# Nanobody changes against a Parcubacteria DUF5659 protein

The surface covered by this nanobody consisted of helices bearing both hydrophobic and charged side chains, together with neighbouring strands and loops. It belonged to a DUF5659 domain-containing protein from the Parcubacteria group, and the sequence used may be a single domain of that protein.

Target sequence: MAVPTKIKLKDFFKAVQLIAVEKGITANPYKGSRGSAVCFRFFKKNEETPFYLFCYDEDLHSRVIYSDDLKKACKGLGINKKEFEGFVKKMR

Starting nanobody (VHH): EVQLVESGGGLVQAGESLRLSCAASGSIFEDLIYGWYRQPPGKQREGVAAIWGTDTMTYAESVKGRFAISKANAKNTVYLQMNSLRPEDTAVYYCKVIGLLPDYWGQGTQVTVSS

Predicted structure:
Amino acid sequence: MAVPTKIKLKDFFKAVQLIAVEKGITANPYKGSRGSAVCFRFFKKNEETPFYLFCYDEDLHSRVIYSDDLKKACKGLGINKKEFEGFVKKMR
Amino acid sequence: EVQLVESGGGLVQAGESLRLSCAASGSIFEDLIYGWYRQPPGKQREGVAAIWGTDTMTYAESVKGRFAISKANAKNTVYLQMNSLRPEDTAVYYCKVIGLLPDYWGQGTQVTVSS
């Protein structure tokens, strides 16, 4: 069963990119080729090939990111869920 | 659509300061998140600083304490104050809107720091 978080999709999209700035990671967003998917390619400094990629569905009724997709973002950013959530609170 | 124009780049000596400006078009300036990114020669673009709201910002570790991002909503302009510049800060600096898809970038302004 998909487990929603309290993080709005719009805040999640912004937070991934902002945390990447802080971590020295380039997080490039793009729309998936079909459906309502939004994807990120992650690049380390000085590297042209991405080391990580994940996608999530932006057309969710709840308008929040699911826990499993938050885990994917956290893995790419090298942080845990509490750190991600703390950053979102700082955004506000 | 949002258009971004960077200015203020140039050639300076190590230890000097520069202030970059990013003029944004459009009536939604106040609600957007802005970032400065840089592309050193032969390297990928990397994040430098970002600002949202009036006082909320984040910085890459390599520039903390030396660079300051700010914005003037009345002028639709984002600034990057760069102090204590080092040769490794040499790059094309880009302004970007964060939180929109597709990405909106400026054309870039060159900063060159000689030793």

All structures and binding effects described here were computed, and none were measured. Residues are numbered sequentially along each chain, without an antibody numbering scheme. Each mutant was made from and compared with the baseline, the best design up to that point. Changes were always to the binder.

## 1. Positions 33, 56 and 99

The first mutant had proline in place of Ile33 (CDR1), tyrosine in place of Thr56 (CDR2) and arginine in place of Gly99 (CDR3). Ile33 had rested on the target's Lys14 and Leu18, Thr56 had grazed Lys90 and Met91, and Gly99 had lain just within reach of Phe13, Lys14 and Gln17.

With these changes, the binder was predicted to bind far less strongly. No reliable complex emerged, and the blame could not be assigned to any one change.

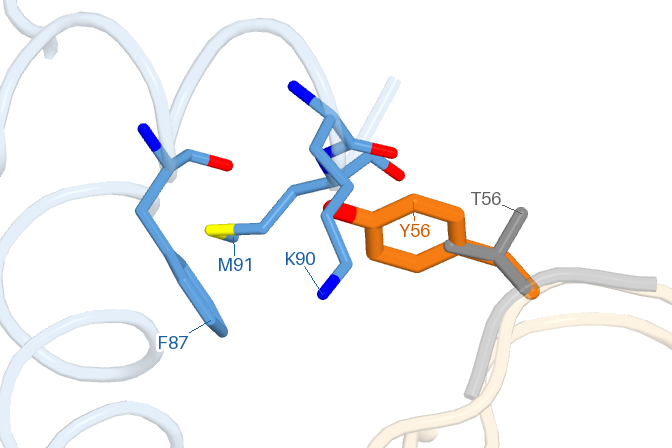
Tyrosine (new, orange) in place of Thr56 (old, gray), overlaid on the earlier pose near the target's Phe87, Lys90 and Met91 (blue). These views use one predicted model apiece and draw its polar contacts as dashes; some don't hold up in repeat predictions, and the text doesn't count them.

## 2. Position 99

Arginine in place of Gly99 was next tested alone. The glycine had made only glancing contact with the target's Phe13, Lys14 and Gln17.

Versus the baseline, this mutant bound worse in the prediction, and its placement was uncertain. A long, positive side chain may have crowded the helix or been repelled by Lys14.

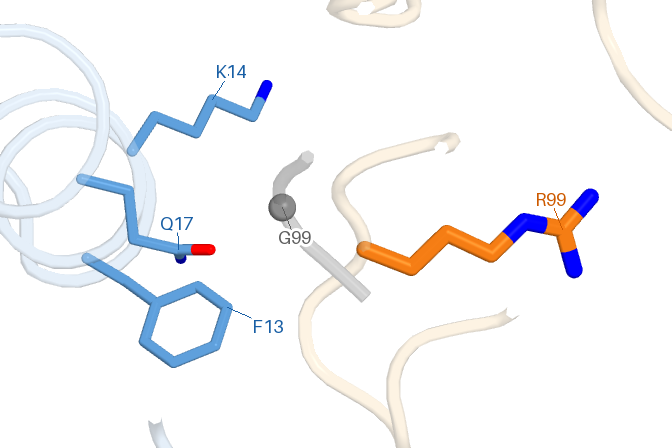
Arginine in place of Gly99, overlaid on the earlier pose beside the target's Phe13, Lys14 and Gln17.

## 3. Position 33

This mutant had aspartate in place of Ile33, which had leaned on the target's Lys14 and Leu18.

The short version: likely far worse binding, by the prediction. The model found no convincing pose. Although aspartate can pair with lysine, it probably made a poor substitute for a hydrophobic side chain against Leu18.

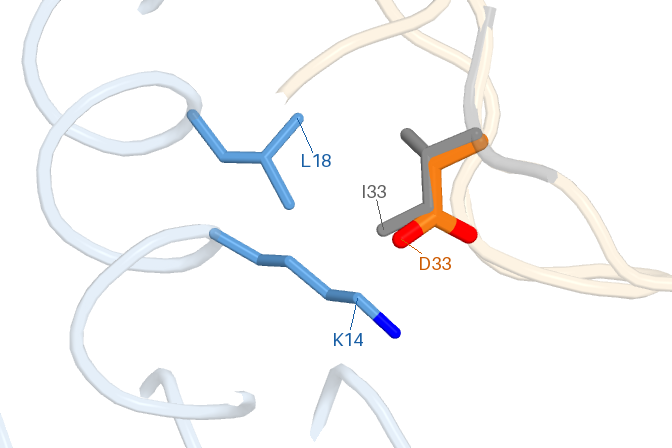
Aspartate in place of Ile33, overlaid on the earlier pose with the target's Lys14 and Leu18.

## 4. Position 59

Glutamate went in place of Tyr59, a CDR2 residue that had only brushed the target's Glu22.

Predicted recognition of the target was far poorer than in the baseline, with no dependable pose. So light a contact hardly explained the loss. Repulsion from Glu22 or loss of the ring's support within the nanobody may have contributed.

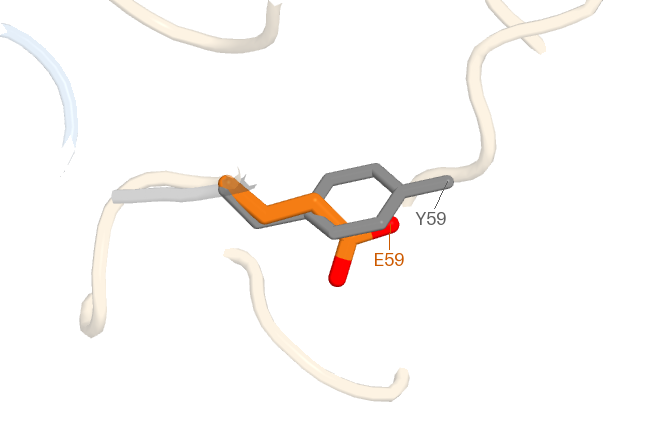
Glutamate in place of Tyr59, overlaid on the earlier pose, with no target residue near enough to draw.

## 5. Positions 33, 50 and 98

This mutant combined alanine in place of Ile33, tyrosine in place of Ala50 (CDR2) and glutamate in place of Ile98 (CDR3). On the target, Ile33 had touched Lys14 and Leu18, Ala50 had skimmed Leu18, and Ile98 had rested against Gln17.

Its computed affinity sank far below the baseline's, and the binder could not be placed with confidence. Lost hydrophobic packing, crowding near Leu18 and a buried charge were all possible causes.

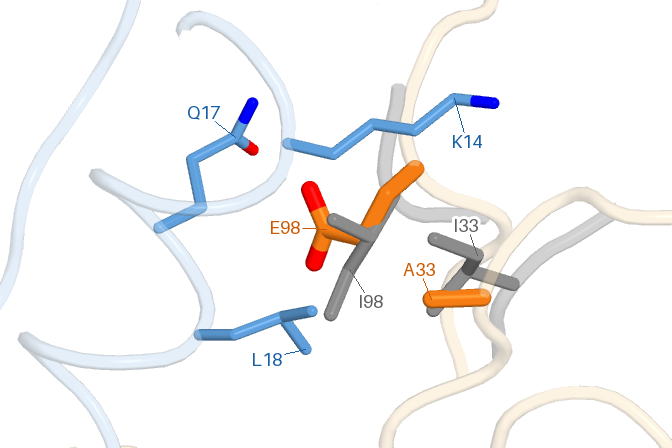
Glutamate in place of Ile98 and alanine in place of Ile33, overlaid on the earlier pose with the target's Lys14, Gln17 and Leu18.

## 6. Position 52

Leucine went in place of Trp52 in CDR2. The tryptophan had packed against the target's Leu18, Phe87 and Met91 and hydrogen-bonded to the Met91 backbone.

Predicted binding improved, and this mutant became the baseline. Leu52 kept only the packing on Met91, so the contacts did not explain the gain. A smaller hydrophobic side chain may have let the loop settle more comfortably.

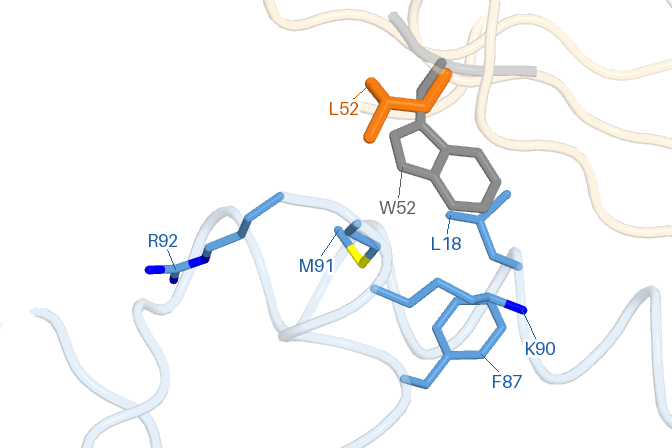
Leucine in place of Trp52, with the target's Leu18, Phe87, Lys90, Met91 and Arg92.

## 7. Position 103

This mutant had asparagine in place of Asp103, a CDR3 residue that now only grazed the target's Pro29.

So changed, the binder was expected to bind less strongly and was set aside. Asn103 had no consistent contact with the target. Elsewhere, the binder's Thr58 left the target's Val21, packed on Phe87 and hydrogen-bonded to the Leu18 backbone. These shifts offered no clear cause.

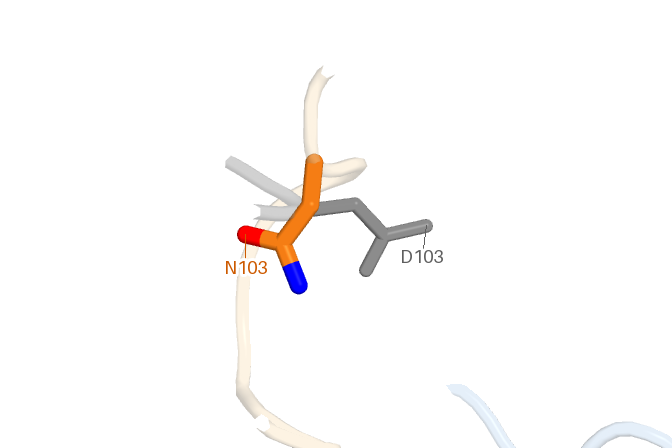
Asparagine in place of Asp103, with the old binder overlaid on the new pose and no target residue near enough to draw.

## 8. Positions 54, 58 and 98

The changes were asparagine in place of Thr54 and valine in place of Thr58, both in CDR2, and phenylalanine in place of Ile98. Thr54 had made no lasting contact, Thr58 had sat on the target's Leu18 and Val21, and Ile98 on Gln17.

Versus the baseline, the mutant was predicted to bind better, and all three changes were carried forward. Asn54 lightly touched the target's Lys90, Met91 and Arg92. Val58 added Glu22 and Phe87 to the threonine's contacts, while Phe98 and the binder's Leu52 both reached Leu18. Fuller hydrophobic cover around Leu18 probably helped, though no change was isolated.

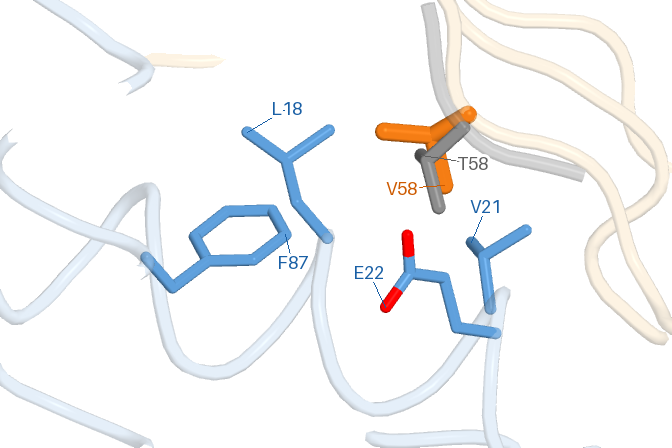
Valine in place of Thr58, with the target's Leu18, Val21, Glu22 and Phe87.

## 9. Position 59

Phenylalanine went in place of Tyr59, which had lain at the fringe of the target's Val21 and Glu22.

In short, the prediction was likely no change, and the baseline kept its tyrosine. Phe59 made the same faint contacts, and the binder's Asn54 now packed against the target's Arg92. The hydroxyl seemed dispensable when the ring remained.

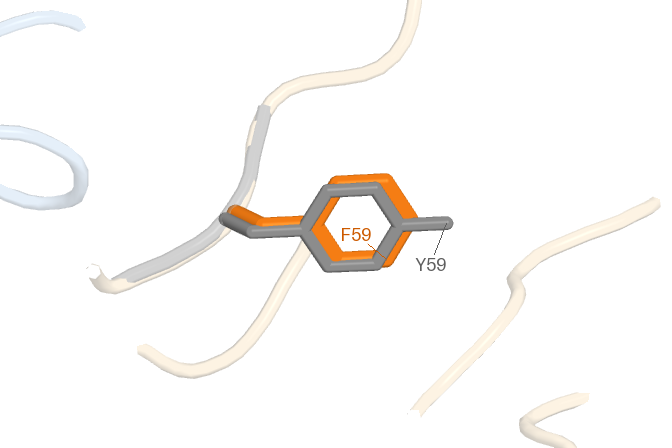
Phenylalanine in place of Tyr59, with no target residue near enough to draw.

## 10. Positions 30 and 56

This mutant had serine in place of Glu30 (CDR1) and arginine in place of Thr56. Glu30 had not engaged the target consistently, and Thr56 had just reached its Lys90.

Modelled recognition improved over the baseline, and both changes were kept. Ser30 also lacked a stable contact, while Arg56 packed along Lys90 despite their like charges. The binder's Asp31 gained a salt bridge to the target's Lys14, and its Leu101 reached Val38. The benefit may have come from Arg56's packing, a resettled CDR1, or both.

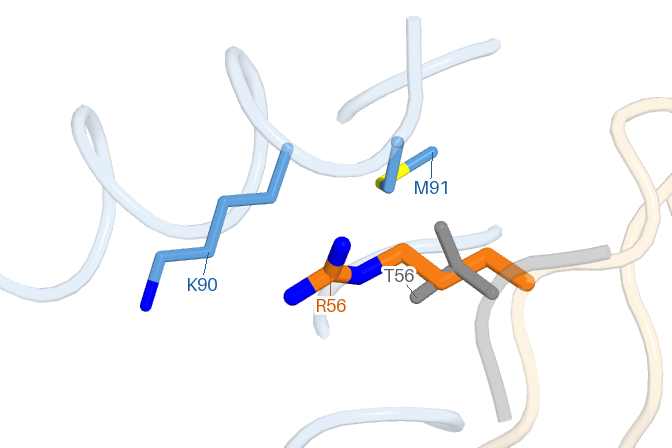
Arginine in place of Thr56, with the target's Lys90 and Met91.

## 11. Positions 56, 58 and 101

The changes were tryptophan in place of Arg56, arginine in place of Val58 and tryptophan in place of Leu101 (CDR3). On the target, Arg56 had lain along Lys90, Val58 had covered Leu18, Val21, Glu22 and Phe87, and Leu101 had nestled among Phe13, Pro29, Tyr30, Lys31 and Val38.

Predicted affinity fell far below the baseline's. The binder adopted a different pose, with Trp56 on Leu18, Trp101 on Glu47 and Glu48, and Arg58 without a regular partner. The original sites probably could not accommodate this combination of bulk and charge.

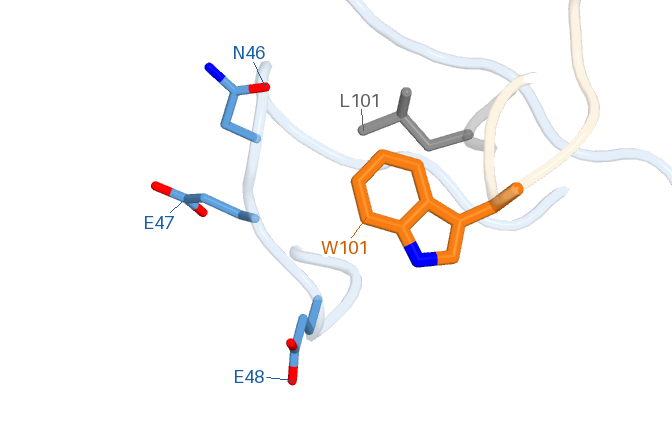
Tryptophan in place of Leu101, with the old binder overlaid on the new pose near the target's Asn46, Glu47 and Glu48.

## 12. Position 103

Asparagine in place of Asp103 was tested on the newer baseline, where the aspartate skirted the target's Phe13, Gln17 and Pro29.

Computed binding deteriorated. Asn103 hydrogen-bonded to Gln17, but the binder's Asp31 lost a salt bridge to the target's Lys10. The added hydrogen bond was apparently not enough, and the link to distant Asp31 was unclear.

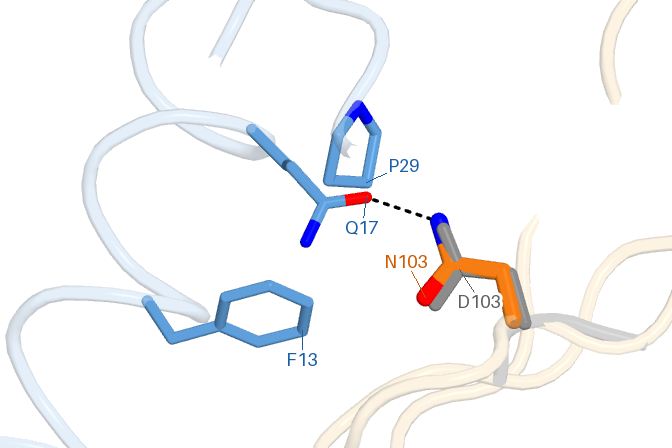
Asparagine in place of Asp103, with the target's Phe13, Gln17 and Pro29.

## 13. Position 100

Glycine went in place of Leu100, a CDR3 residue in slight contact with the target's Phe13.

With this change, the binder was predicted to bind less strongly. Gly100 still grazed Phe13 and the binder's Arg56 gained contact with the target's Met91, but Asp31 lost its bonds to the target's Lys10 and Lys14. Glycine may have loosened CDR3 and unsettled the neighbouring CDR1.

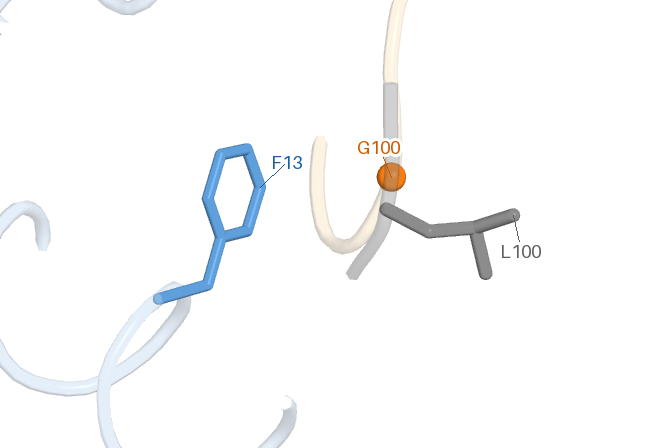
Glycine in place of Leu100, with the target's Phe13.

## 14. Position 103

This mutant had valine in place of Asp103, which had only lightly touched the target's Phe13, Gln17 and Pro29.

Versus the baseline, it bound better in the model and took over as the baseline. Val103 packed against Phe13, and the binder's Phe98 extended its contact to the target's Lys14. Since asparagine had also removed the charge without helping, the gain probably came from hydrophobic contact with the Phe13 ring.

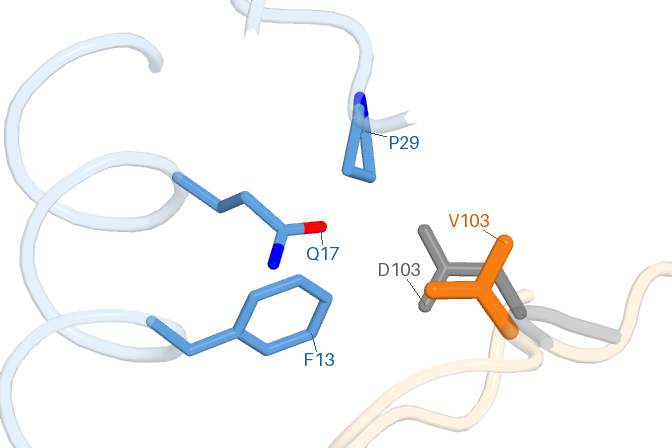
Valine in place of Asp103, with the target's Phe13, Gln17 and Pro29.

## 15. Position 33

Threonine went in place of Ile33, which still bridged the target's Lys14 and Leu18.

The prediction in brief: likely worse binding. Thr33 held Leu18 but lost Lys14, and the binder's Asp31 let go of Lys10 and Lys14, although Val103 gained packing on the target's Pro29. As the aspartate mutant had suggested, a shorter, more polar side chain seemed to anchor CDR1 poorly.

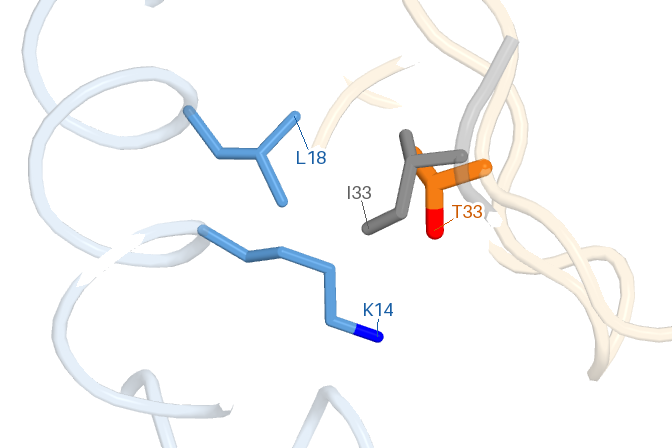
Threonine in place of Ile33, with the target's Lys14 and Leu18.

## 16. Position 98

This mutant had arginine in place of Phe98, whose ring had lain across the target's Lys14, Gln17 and Leu18.

Predicted recognition was far poorer than in the baseline, and no trustworthy pose was found. Arginine probably sacrificed the ring's packing while bringing positive charge near Lys14. The earlier mutant containing Glu98 was consistent with a dislike of charge here, though it carried other changes.

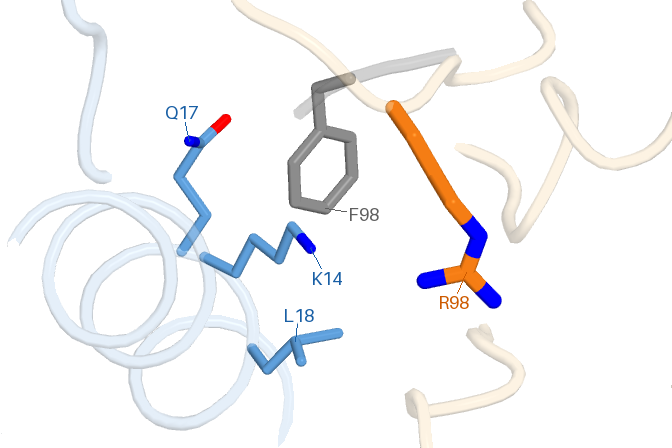
Arginine in place of Phe98, overlaid on the earlier pose with the target's Lys14, Gln17 and Leu18.

## 17. Positions 31, 59 and 100

The changes were asparagine in place of Asp31, alanine in place of Tyr59 and isoleucine in place of Leu100. Asp31 had formed salt bridges with the target's Lys10 and Lys14 and a backbone hydrogen bond with Lys14. Tyr59 had brushed Val21 and Glu22, and Leu100 had packed on Lys10.

Modelled affinity dropped below the baseline's. Asn31 made no lasting contact, Ala59 stayed marginal, and Ile100 merely grazed Phe13. The binder's Lys43 and Asn54 lost hydrogen bonds to the target's Asn46 and Met91 respectively, and Val58 slipped off Val21. Losing the charge at position 31 was a plausible cause, but it was not tested alone.

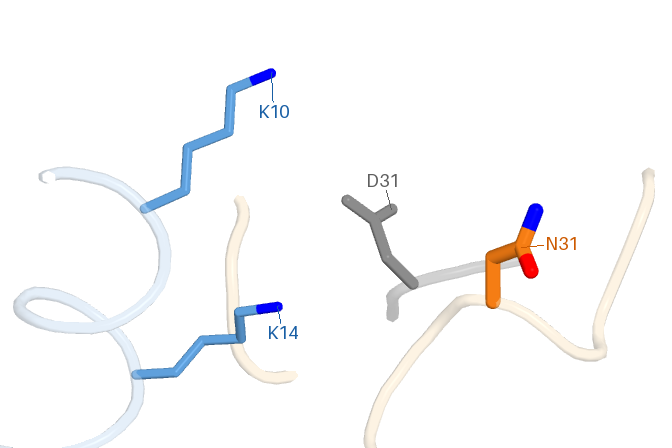
Asparagine in place of Asp31, with the target's Lys10 and Lys14.

## The final design and what the target favored

The best design overall was mutant 14, which was predicted to bind far better than the starting nanobody, with a confidently modelled interface. It differed from the start by Ser30, Leu52, Asn54, Arg56, Val58, Phe98 and Val103.

Final sequence: EVQLVESGGGLVQAGESLRLSCAASGSIFSDLIYGWYRQPPGKQREGVAAILGNDRMVYAESVKGRFAISKANAKNTVYLQMNSLRPEDTAVYYCKVFGLLPVYWGQGTQVTVSS

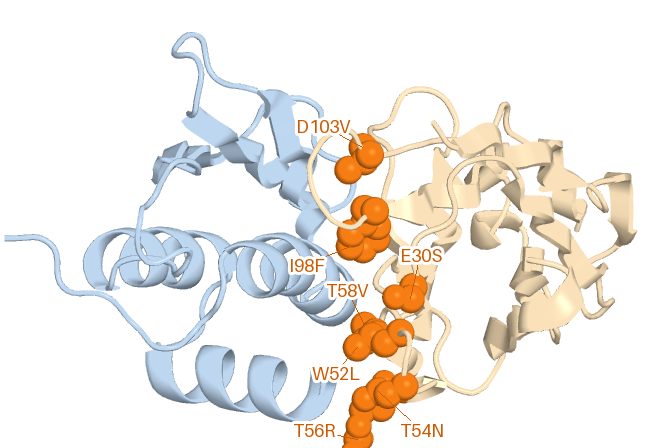
The final complex, with the target in pale blue, the binder in pale orange and side chains that differ from the start as orange spheres.

The predictions favored hydrophobic cover of the target's Leu18, supplied by the binder's Ile33, Leu52, Val58 and Phe98, with leucine preferred to tryptophan at position 52. A second hydrophobic patch around the target's Phe13 took the binder's Leu101 and Val103.

Polar contacts surrounded these patches. The binder's acidic Asp31 paired with the target's Lys10 and Lys14, Lys96 hydrogen-bonded to Gln17, and Asn54 bonded to the backbone from Lys90 to Arg92, beside Arg56 on Lys90. In the framework, Tyr37 rested on the target's Val21, while Lys43, Gln44 and Arg45 hydrogen-bonded to Asn46, Glu48 and Thr26 respectively; none of these was varied.

Within the binder, the predictions argued against short polar residues at position 33, arginine at 98 or 99, glutamate at 59, glycine at 100 and asparagine at 103. Position 59 accepted either aromatic residue tried. Charge at 58 and extra bulk at 50 or 101 also looked unfavorable, although those changes were seen only in combination with others.